Designing an antibody Fv against a Pseudomonas acyl carrier protein

The starting design was an antibody Fv, a pair of heavy-chain and light-chain variable domains, with no reliably predicted position on its target, an acyl carrier protein from Pseudomonas. All structures and effects of substitutions described here were computed, not measured.

Target: MLLVGFSVRFETEGKVIELLSDYFSMDYGVIVLGSSLVEDLYVDSIELLEIVMMLNDAFGIVLPEREVANLRVVDDICCLVWAEQSLIDN

Starting design: VH: QVQLQESGPGLVKPSQTLSLSCTVSGGSEPIGSTVDSWIRQYPGKGLEWIGYILTDGSTNYNPSLKSRITISQHTSENQFSLKLNSVTVADTAVYYCARWGPPGPGGGFSAIWGQGTMVTVSS VL: QSVLTQPPSASGSPGQSVTISCTGTSSDTGLLDYVSWYQHHPGKAPKLIISEVSKRPSGVPDRFSGSKSGNTASLTVSGLQAEDEAEYYCSSVDSSDNIVFGGGTKLTVL

Predicted structure:
Amino acid sequence: MLLVGFSVRFETEGKVIELLSDYFSMDYGVIVLGSSLVEDLYVDSIELLEIVMMLNDAFGIVLPEREVANLRVVDDICCLVWAEQSLIDN
Amino acid sequence: QVQLQESGPGLVKPSQTLSLSCTVSGGSEPIGSTVDSWIRQYPGKGLEWIGYILTDGSTNYNPSLKSRITISQHTSENQFSLKLNSVTVADTAVYYCARWGPPGPGGGFSAIWGQGTMVTVSS
Amino acid sequence: QSVLTQPPSASGSPGQSVTISCTGTSSDTGLLDYVSWYQHHPGKAPKLIISEVSKRPSGVPDRFSGSKSGNTASLTVSGLQAEDEAEYYCSSVDSSDNIVFGGGTKLTVL
């Protein structure tokens, strides 16, 4: 479903934010969709790989390395996870 | 803590446009996407969804009402609004605004409703 | 008619359990995958009590539970108390992203 219910969107966003909050040891609500990976979360290349592995495991997906290089804000992560979930479910 | 409050006239004459605002107050910026919705309840009846507006400004309207509905965002005032054209007595109801958002701690999506405002359509 | 069908009323005595059903149409097979339940006391804001079939938001008593079997979702209220007397609505999102509500069930505590 291309316009799948907003419940699926909320579920993916919530889980991504929860996983990132756990990874950075931050309280829920500190990380938001607009949070910059570099400027707000100070993600380096090793942490990015760890985050990608965590996401792949949690969602049962494989995030493409080409797309990972373009991630700038948390919302980009949510969109990429959502896109990869859609490919696998088909 | 986020709160929603409906405002607008309690009495509207037939054939006029019903205009309502919902003010969102309290709390910080939402951590994720929101769905801002209008719902109404006829006297002694159940709930009827009117329509919603998403964070990106896109809308979806109940097909039975679509030709008469406009829902708009007023982000600088933390408000969203409903206009319902050409009202009749059948539009007499309690009108609610609601916000659906990403899950909070403990899981499940969030949903916050206003207390509702009674609108009577009468000559 | 609503695409989600609820009984118009339900009742039980204090301390008992009551189950309220919410049946979808056969033509919308995914309708109940994300069902939510709202409690509505007249004159107050509706309150979300169950989301995503069975998830209970923080602050909702554990005597409220939700489940799904086939094309029917159920809300179970155990250990009935006088304050549970209210209207209960199931809700979901259809394949066109329209929000739908059941017709509502008036729960009376005898």

Residues are numbered sequentially along each chain. Each step was built on, and compared with, the best design so far, called the current lead.

Step 1. Heavy-chain Ile31→Pro in CDR-H1 was paired with light-chain Asp97→Ser in CDR-L3. Neither original residue had a dependable contact. The variant ranked lower and was dropped. Its position was still uncertain, so contacts could not explain why.

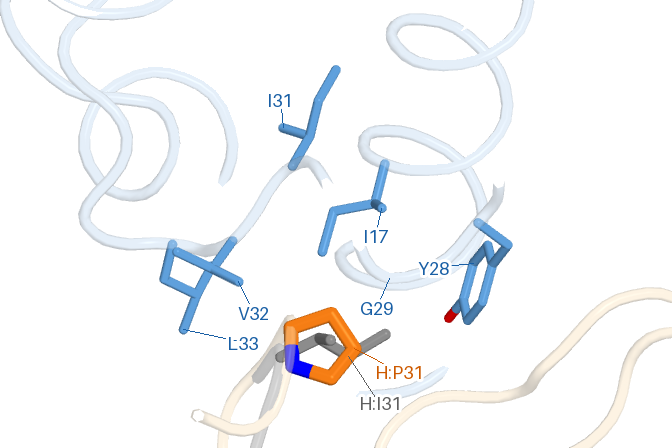
Heavy-chain Ile31→Pro with target Ile17, Tyr28 and Leu33, showing the old side chain in gray, the new in orange and target residues in blue. Here and below, any dashes link polar atoms that lie close in one sampled model; the discussion ignores those that don't recur across predictions.

Step 2. Heavy-chain Gly32→Pro in CDR-H1 and Phe109→Trp in CDR-H3 replaced two more residues without established partners. The pair scored below the starting design and left the placement unresolved.

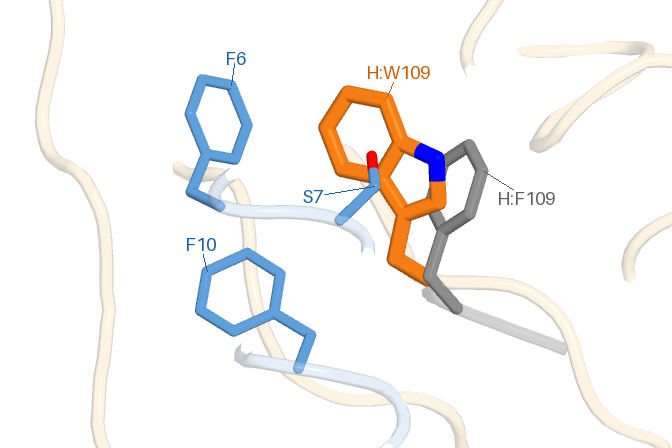
Heavy-chain Phe109→Trp with target Phe6, Ser7 and Phe10.

Step 3. Heavy-chain Val35→Phe enlarged a CDR-H1 residue with no assignable contacts. Computed binding was essentially unchanged. The aromatic ring did not settle the Fv onto the target, and valine stayed.

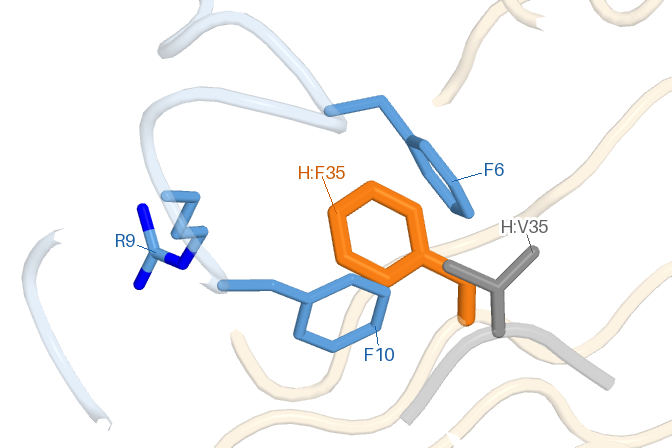
Heavy-chain Val35→Phe with target Phe6, Arg9 and Phe10.

Step 4. Heavy-chain Leu54→Ala in CDR-H2 and light-chain Tyr34→Leu in CDR-L1 shrank two side chains whose partners were unknown. The design ranked about level, still lacked a clear placement, and was not kept.

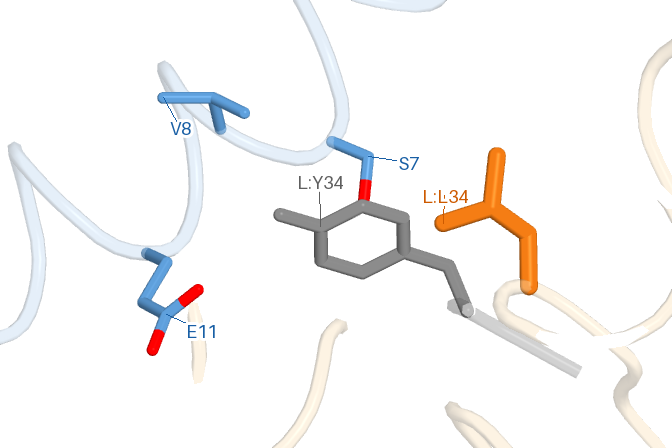
Light-chain Tyr34→Leu with target Ser7, Val8 and Glu11.

Step 5. Heavy-chain Val35→Leu came with Pro103→Gly in CDR-H3, neither original having a defined contact. Computed binding went up, and this became the current lead. The Fv now had a credible position, with Leu35 against target Phe6 and Phe10 and Gly103 making a backbone hydrogen bond to target Tyr28. Leucine's reach and glycine's flexibility may both have helped, but this step could not separate them.

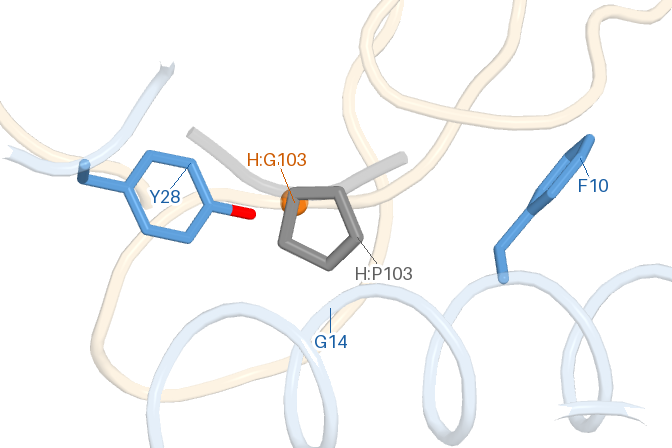
Heavy-chain Pro103→Gly with target Phe10, Gly14 and Tyr28.

Step 6. Heavy-chain Tyr52→Ser removed a CDR-H2 ring that only grazed target Phe6. The variant was predicted to bind more tightly and was carried forward. Serine made no lasting contact, so the gain may have come from clearing unproductive bulk.

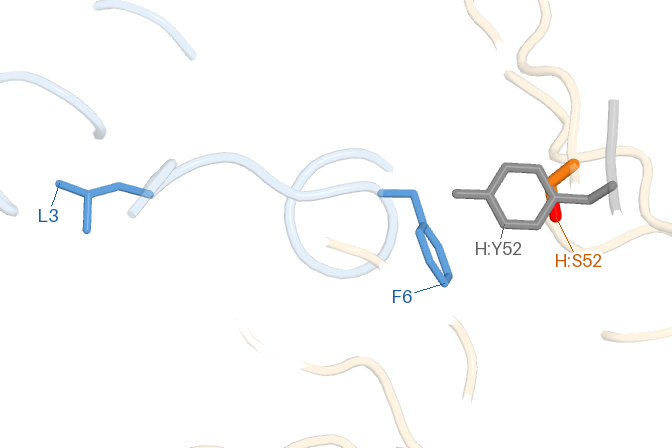
Heavy-chain Tyr52→Ser with target Leu3 and Phe6.

Step 7. Light-chain Asp97→His altered a residue that brushed target Leu2 and Gly5. The substitution was predicted to be harmless. Histidine rested against Leu2, but the contact brought no evident benefit, and aspartate remained.

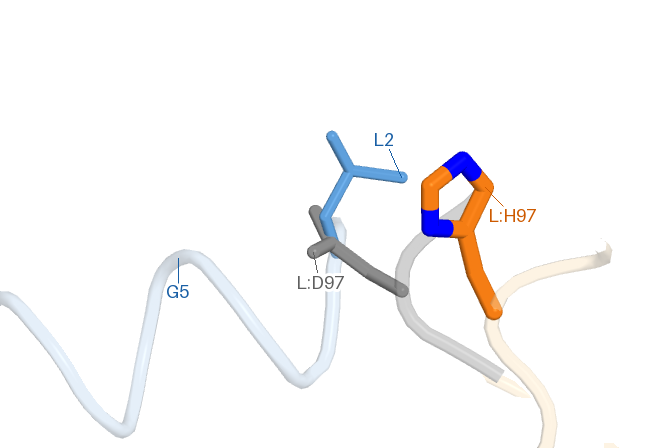
Light-chain Asp97→His with target Leu2 and Gly5.

Step 8. Heavy-chain Gly103→Arg was combined with light-chain Ile99→Met in CDR-L3. The glycine had hydrogen-bonded to target Tyr28, and the isoleucine had lain against target Phe6. Computed binding fell sharply, and the Fv lost its defined position. Arginine may have crowded the loop, or methionine may have fitted Phe6 poorly.

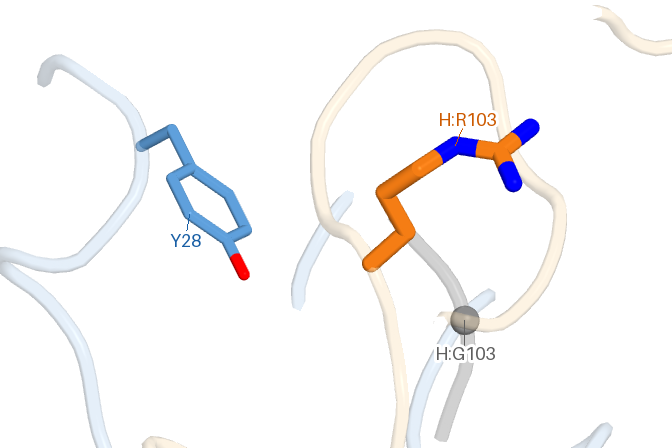
Heavy-chain Gly103→Arg with target Tyr28.

Step 9. Heavy-chain Gly101→His added a side chain where CDR-H3 lightly touched target Phe10. It ranked below the current lead. Histidine still only skimmed Phe10. Light-chain Asp97 gained a hydrogen bond to the backbone of target Phe6, but light-chain Lys55 lost its salt bridge to target Glu11, suggesting an unfavorable adjustment across the interface.

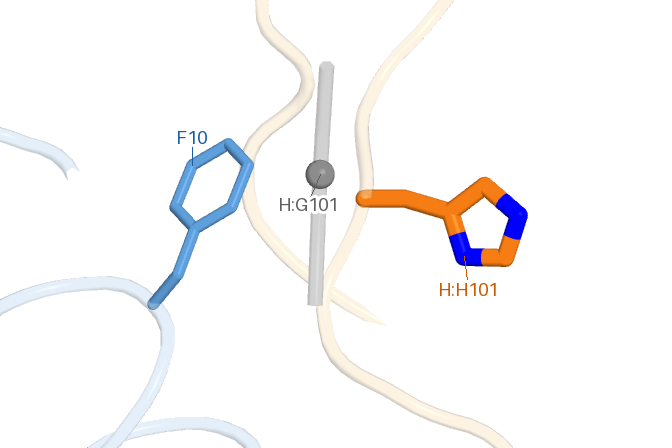
Heavy-chain Gly101→His with target Phe10.

Step 10. Heavy-chain Gly101→Asp revisited that position alongside Pro102→Ser, whose proline had sat against target Phe10 and Glu13. The pair scored above the current lead and replaced it. Ser102 kept both contacts and added a hydrogen bond to Glu13, a plausible but unisolated source of the gain, while Asp101 remained marginal. Light-chain Tyr34 gained packing and a hydrogen bond with target Glu11. The Lys55 salt bridge disappeared here too, so it was apparently dispensable.

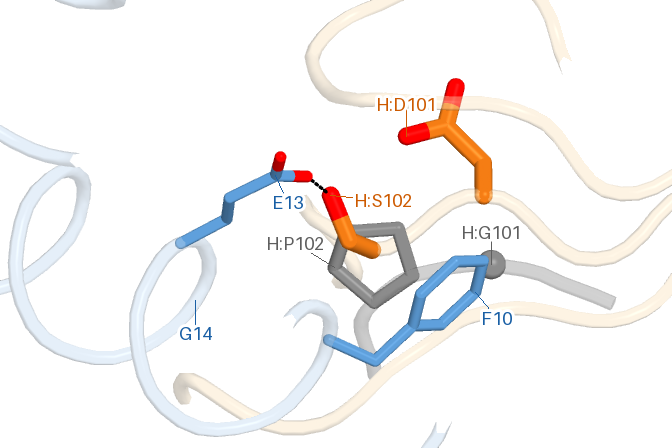
Heavy-chain Pro102→Ser and Gly101→Asp with target Phe10, Glu13 and Gly14.

Step 11. Heavy-chain Gly103→Leu accompanied light-chain Leu32→Lys in CDR-L1. The glycine had been just in reach of target Ile17 and Tyr28, while Leu32 had no persistent partner. The design was predicted to bind more weakly. Leu103 met target Ile17 and Leu33, Lys32 stayed clear, and light-chain Asp97 gained hydrogen bonds to target Ser7. However, heavy-chain Ile31 lost its hold on target Ile17, Tyr28 and Gly29, perhaps displaced by the new leucine.

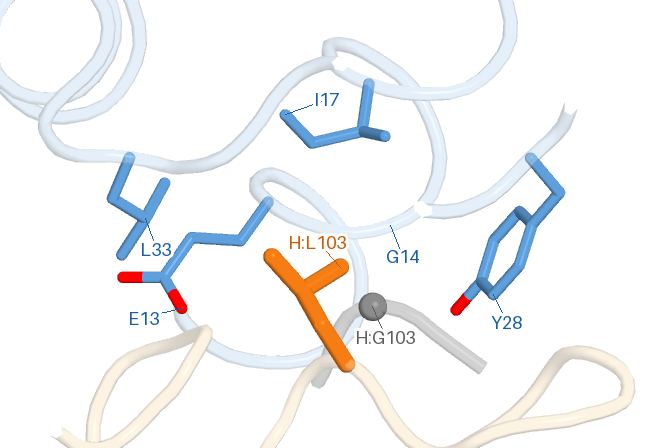
Heavy-chain Gly103→Leu with target Ile17, Tyr28 and Leu33.

Step 12. Heavy-chain Phe109→Arg exchanged a ring lying against target Phe10 for a charged side chain. This was predicted to be harmful. Arginine found no stable partner and the Fv shifted, bringing heavy-chain Leu54 onto Phe10 and pulling light-chain Tyr34 off target Ser7 and Glu11. The ring had probably helped seat the Fv.

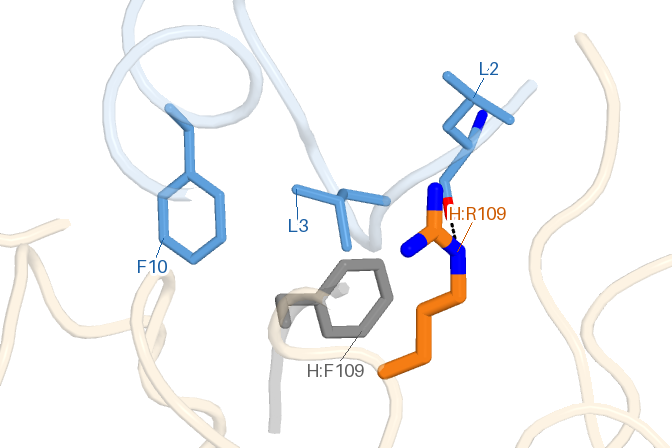
Heavy-chain Phe109→Arg with target Leu2, Leu3 and Phe10.

Step 13. Heavy-chain Pro105→Lys and Gly107→Asn both fell in CDR-H3. The proline had leaned on target Tyr28, and the glycine had skirted target Gly14, Lys15 and Glu18. Computed binding went down. Lys105 still reached Tyr28, whereas Asn107 held no contact. Losing either proline's rigidity or glycine's freedom could have altered the loop.

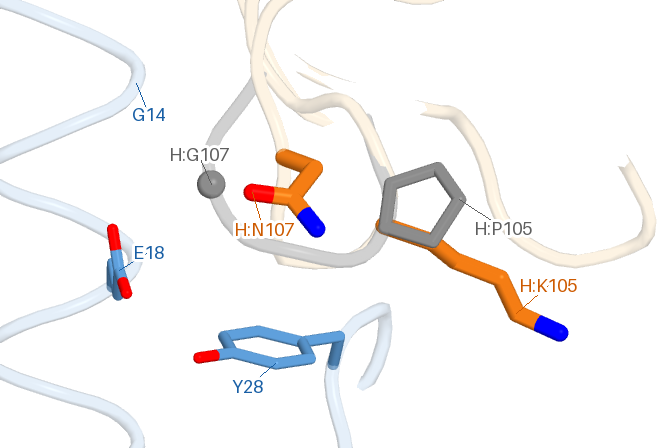
Heavy-chain Pro105→Lys and Gly107→Asn with target Gly14, Glu18 and Tyr28.

Step 14. Light-chain Leu32→Lys was tried alone, again replacing a residue with no regular contact. It ranked higher and became the current lead, pointing to Gly103→Leu as the liability in step 11. Lysine did not engage the target, so its effect was presumably indirect. Light-chain Asp97 gained hydrogen bonds to the side chain and backbone of target Ser7, although light-chain Asp33 came close to the like-charged target Glu11.

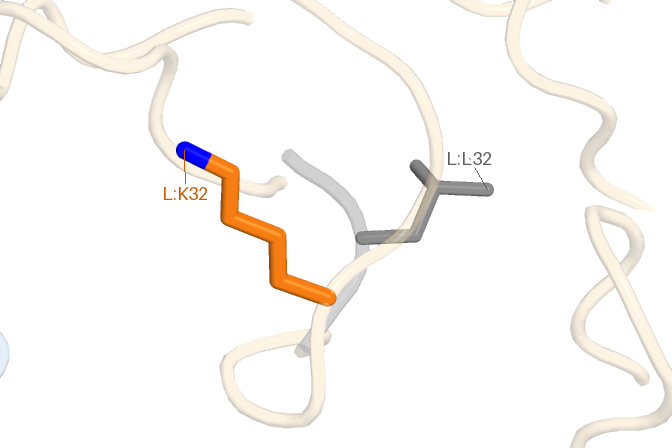
Light-chain Leu32→Lys, with no target residue near enough to be drawn.

Step 15. Heavy-chain Leu35→Val restored the starting residue where leucine had pressed on target Phe6 and Phe10. The reversion scored below the current lead. Valine touched both rings, but heavy-chain Asp56 lost its salt bridge to target Arg9, and light-chain Asp97 its hydrogen bonds to target Ser7. Leucine's extra length probably set a better spacing for those polar contacts.

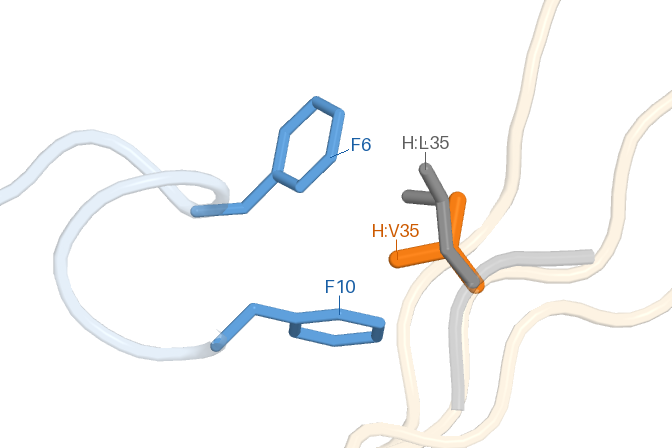
Heavy-chain Leu35→Val with target Phe6 and Phe10.

Step 16. Heavy-chain Gly32→Ile put a branched side chain at a point of faint contact with target Glu13, Ile17 and Leu33. The variant ranked far lower, and the Fv could no longer be placed reliably. There was probably too little room, or the loop needed a backbone shape that favors glycine.

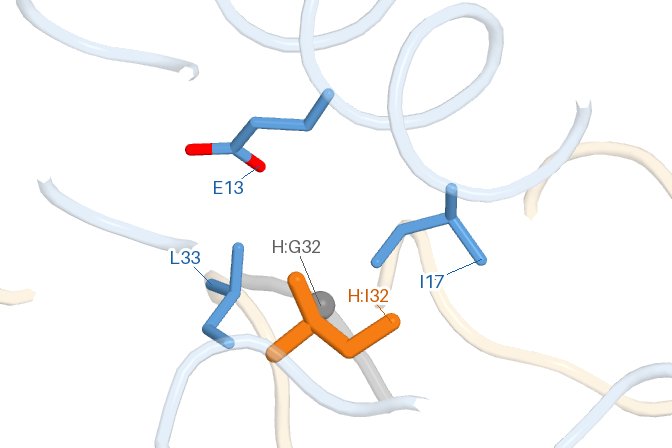
Heavy-chain Gly32→Ile with target Glu13, Ile17 and Leu33.

Step 17. Light-chain Tyr34→Gly deleted a ring that had rested on target Ser7 and Phe10. Computed binding hardly moved, and tyrosine stayed. Glycine made no sustained contact and light-chain Asp97 lost its bond to the Ser7 backbone, but light-chain Asp33 no longer crowded target Glu11. Relief of that repulsion may have offset the losses.

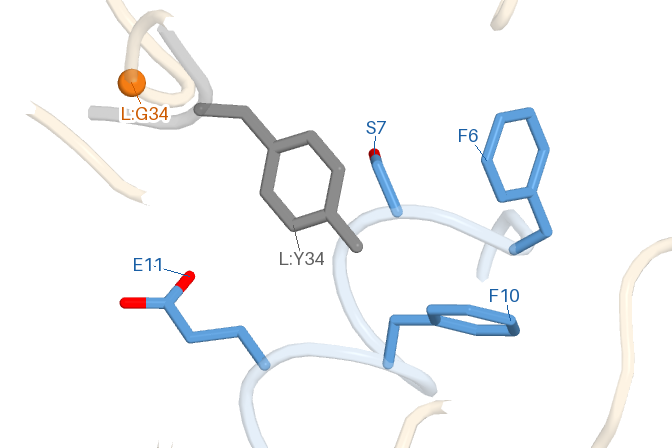
Light-chain Tyr34→Gly with target Phe6, Ser7, Phe10 and Glu11.

The best design was the one from step 14, carrying heavy-chain Val35→Leu, Tyr52→Ser, Gly101→Asp, Pro102→Ser and Pro103→Gly, plus light-chain Leu32→Lys. It ranked far above the start, though its interface was predicted with only moderate confidence.

Final design: VH: QVQLQESGPGLVKPSQTLSLSCTVSGGSEPIGSTLDSWIRQYPGKGLEWIGSILTDGSTNYNPSLKSRITISQHTSENQFSLKLNSVTVADTAVYYCARWDSGGPGGGFSAIWGQGTMVTVSS VL: QSVLTQPPSASGSPGQSVTISCTGTSSDTGLKDYVSWYQHHPGKAPKLIISEVSKRPSGVPDRFSGSKSGNTASLTVSGLQAEDEAEYYCSSVDSSDNIVFGGGTKLTVL

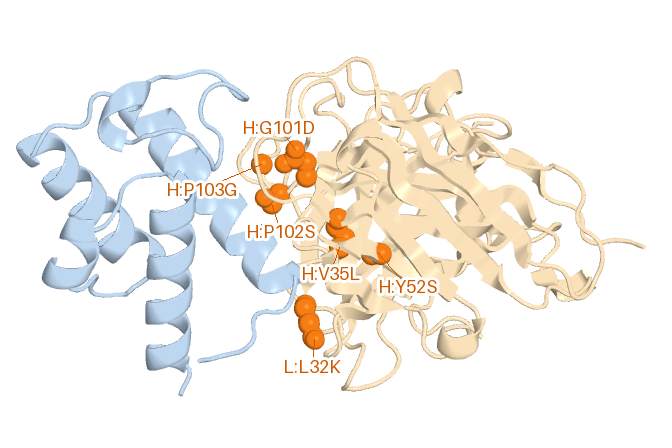
The final complex, with the target in pale blue, the binder in pale orange and side chains that differ from the start as orange spheres.

The predictions favor a binder that covers the target's helical Phe6 and Phe10 with hydrophobic side chains. Heavy-chain Leu35, preferred over valine, touched both. Heavy-chain Leu54 and light-chain Val93 and Ile99 met Phe6, while heavy-chain Trp100 met Phe10. At a second patch, heavy-chain Ile31 lay against target Ile17, Tyr28, Gly29 and Val32 and made a backbone hydrogen bond with target Leu33, with heavy-chain Pro105 also on Tyr28.

Around this core, the models favor short polar partners: heavy-chain Ser33 and Ser102 for target Glu13, heavy-chain Asp56 for target Arg9, and light-chain Asp97 for target Ser7, though most were never tested alone. Away from direct contact, they prefer serine at heavy-chain 52 and lysine at light-chain 32.

They argue against replacing the glycines at heavy-chain 32 and 103 with bulky residues, and against histidine at heavy-chain 101 or arginine at heavy-chain 109. Extra contacts were no guarantee of tighter predicted binding, especially when they cost existing ones.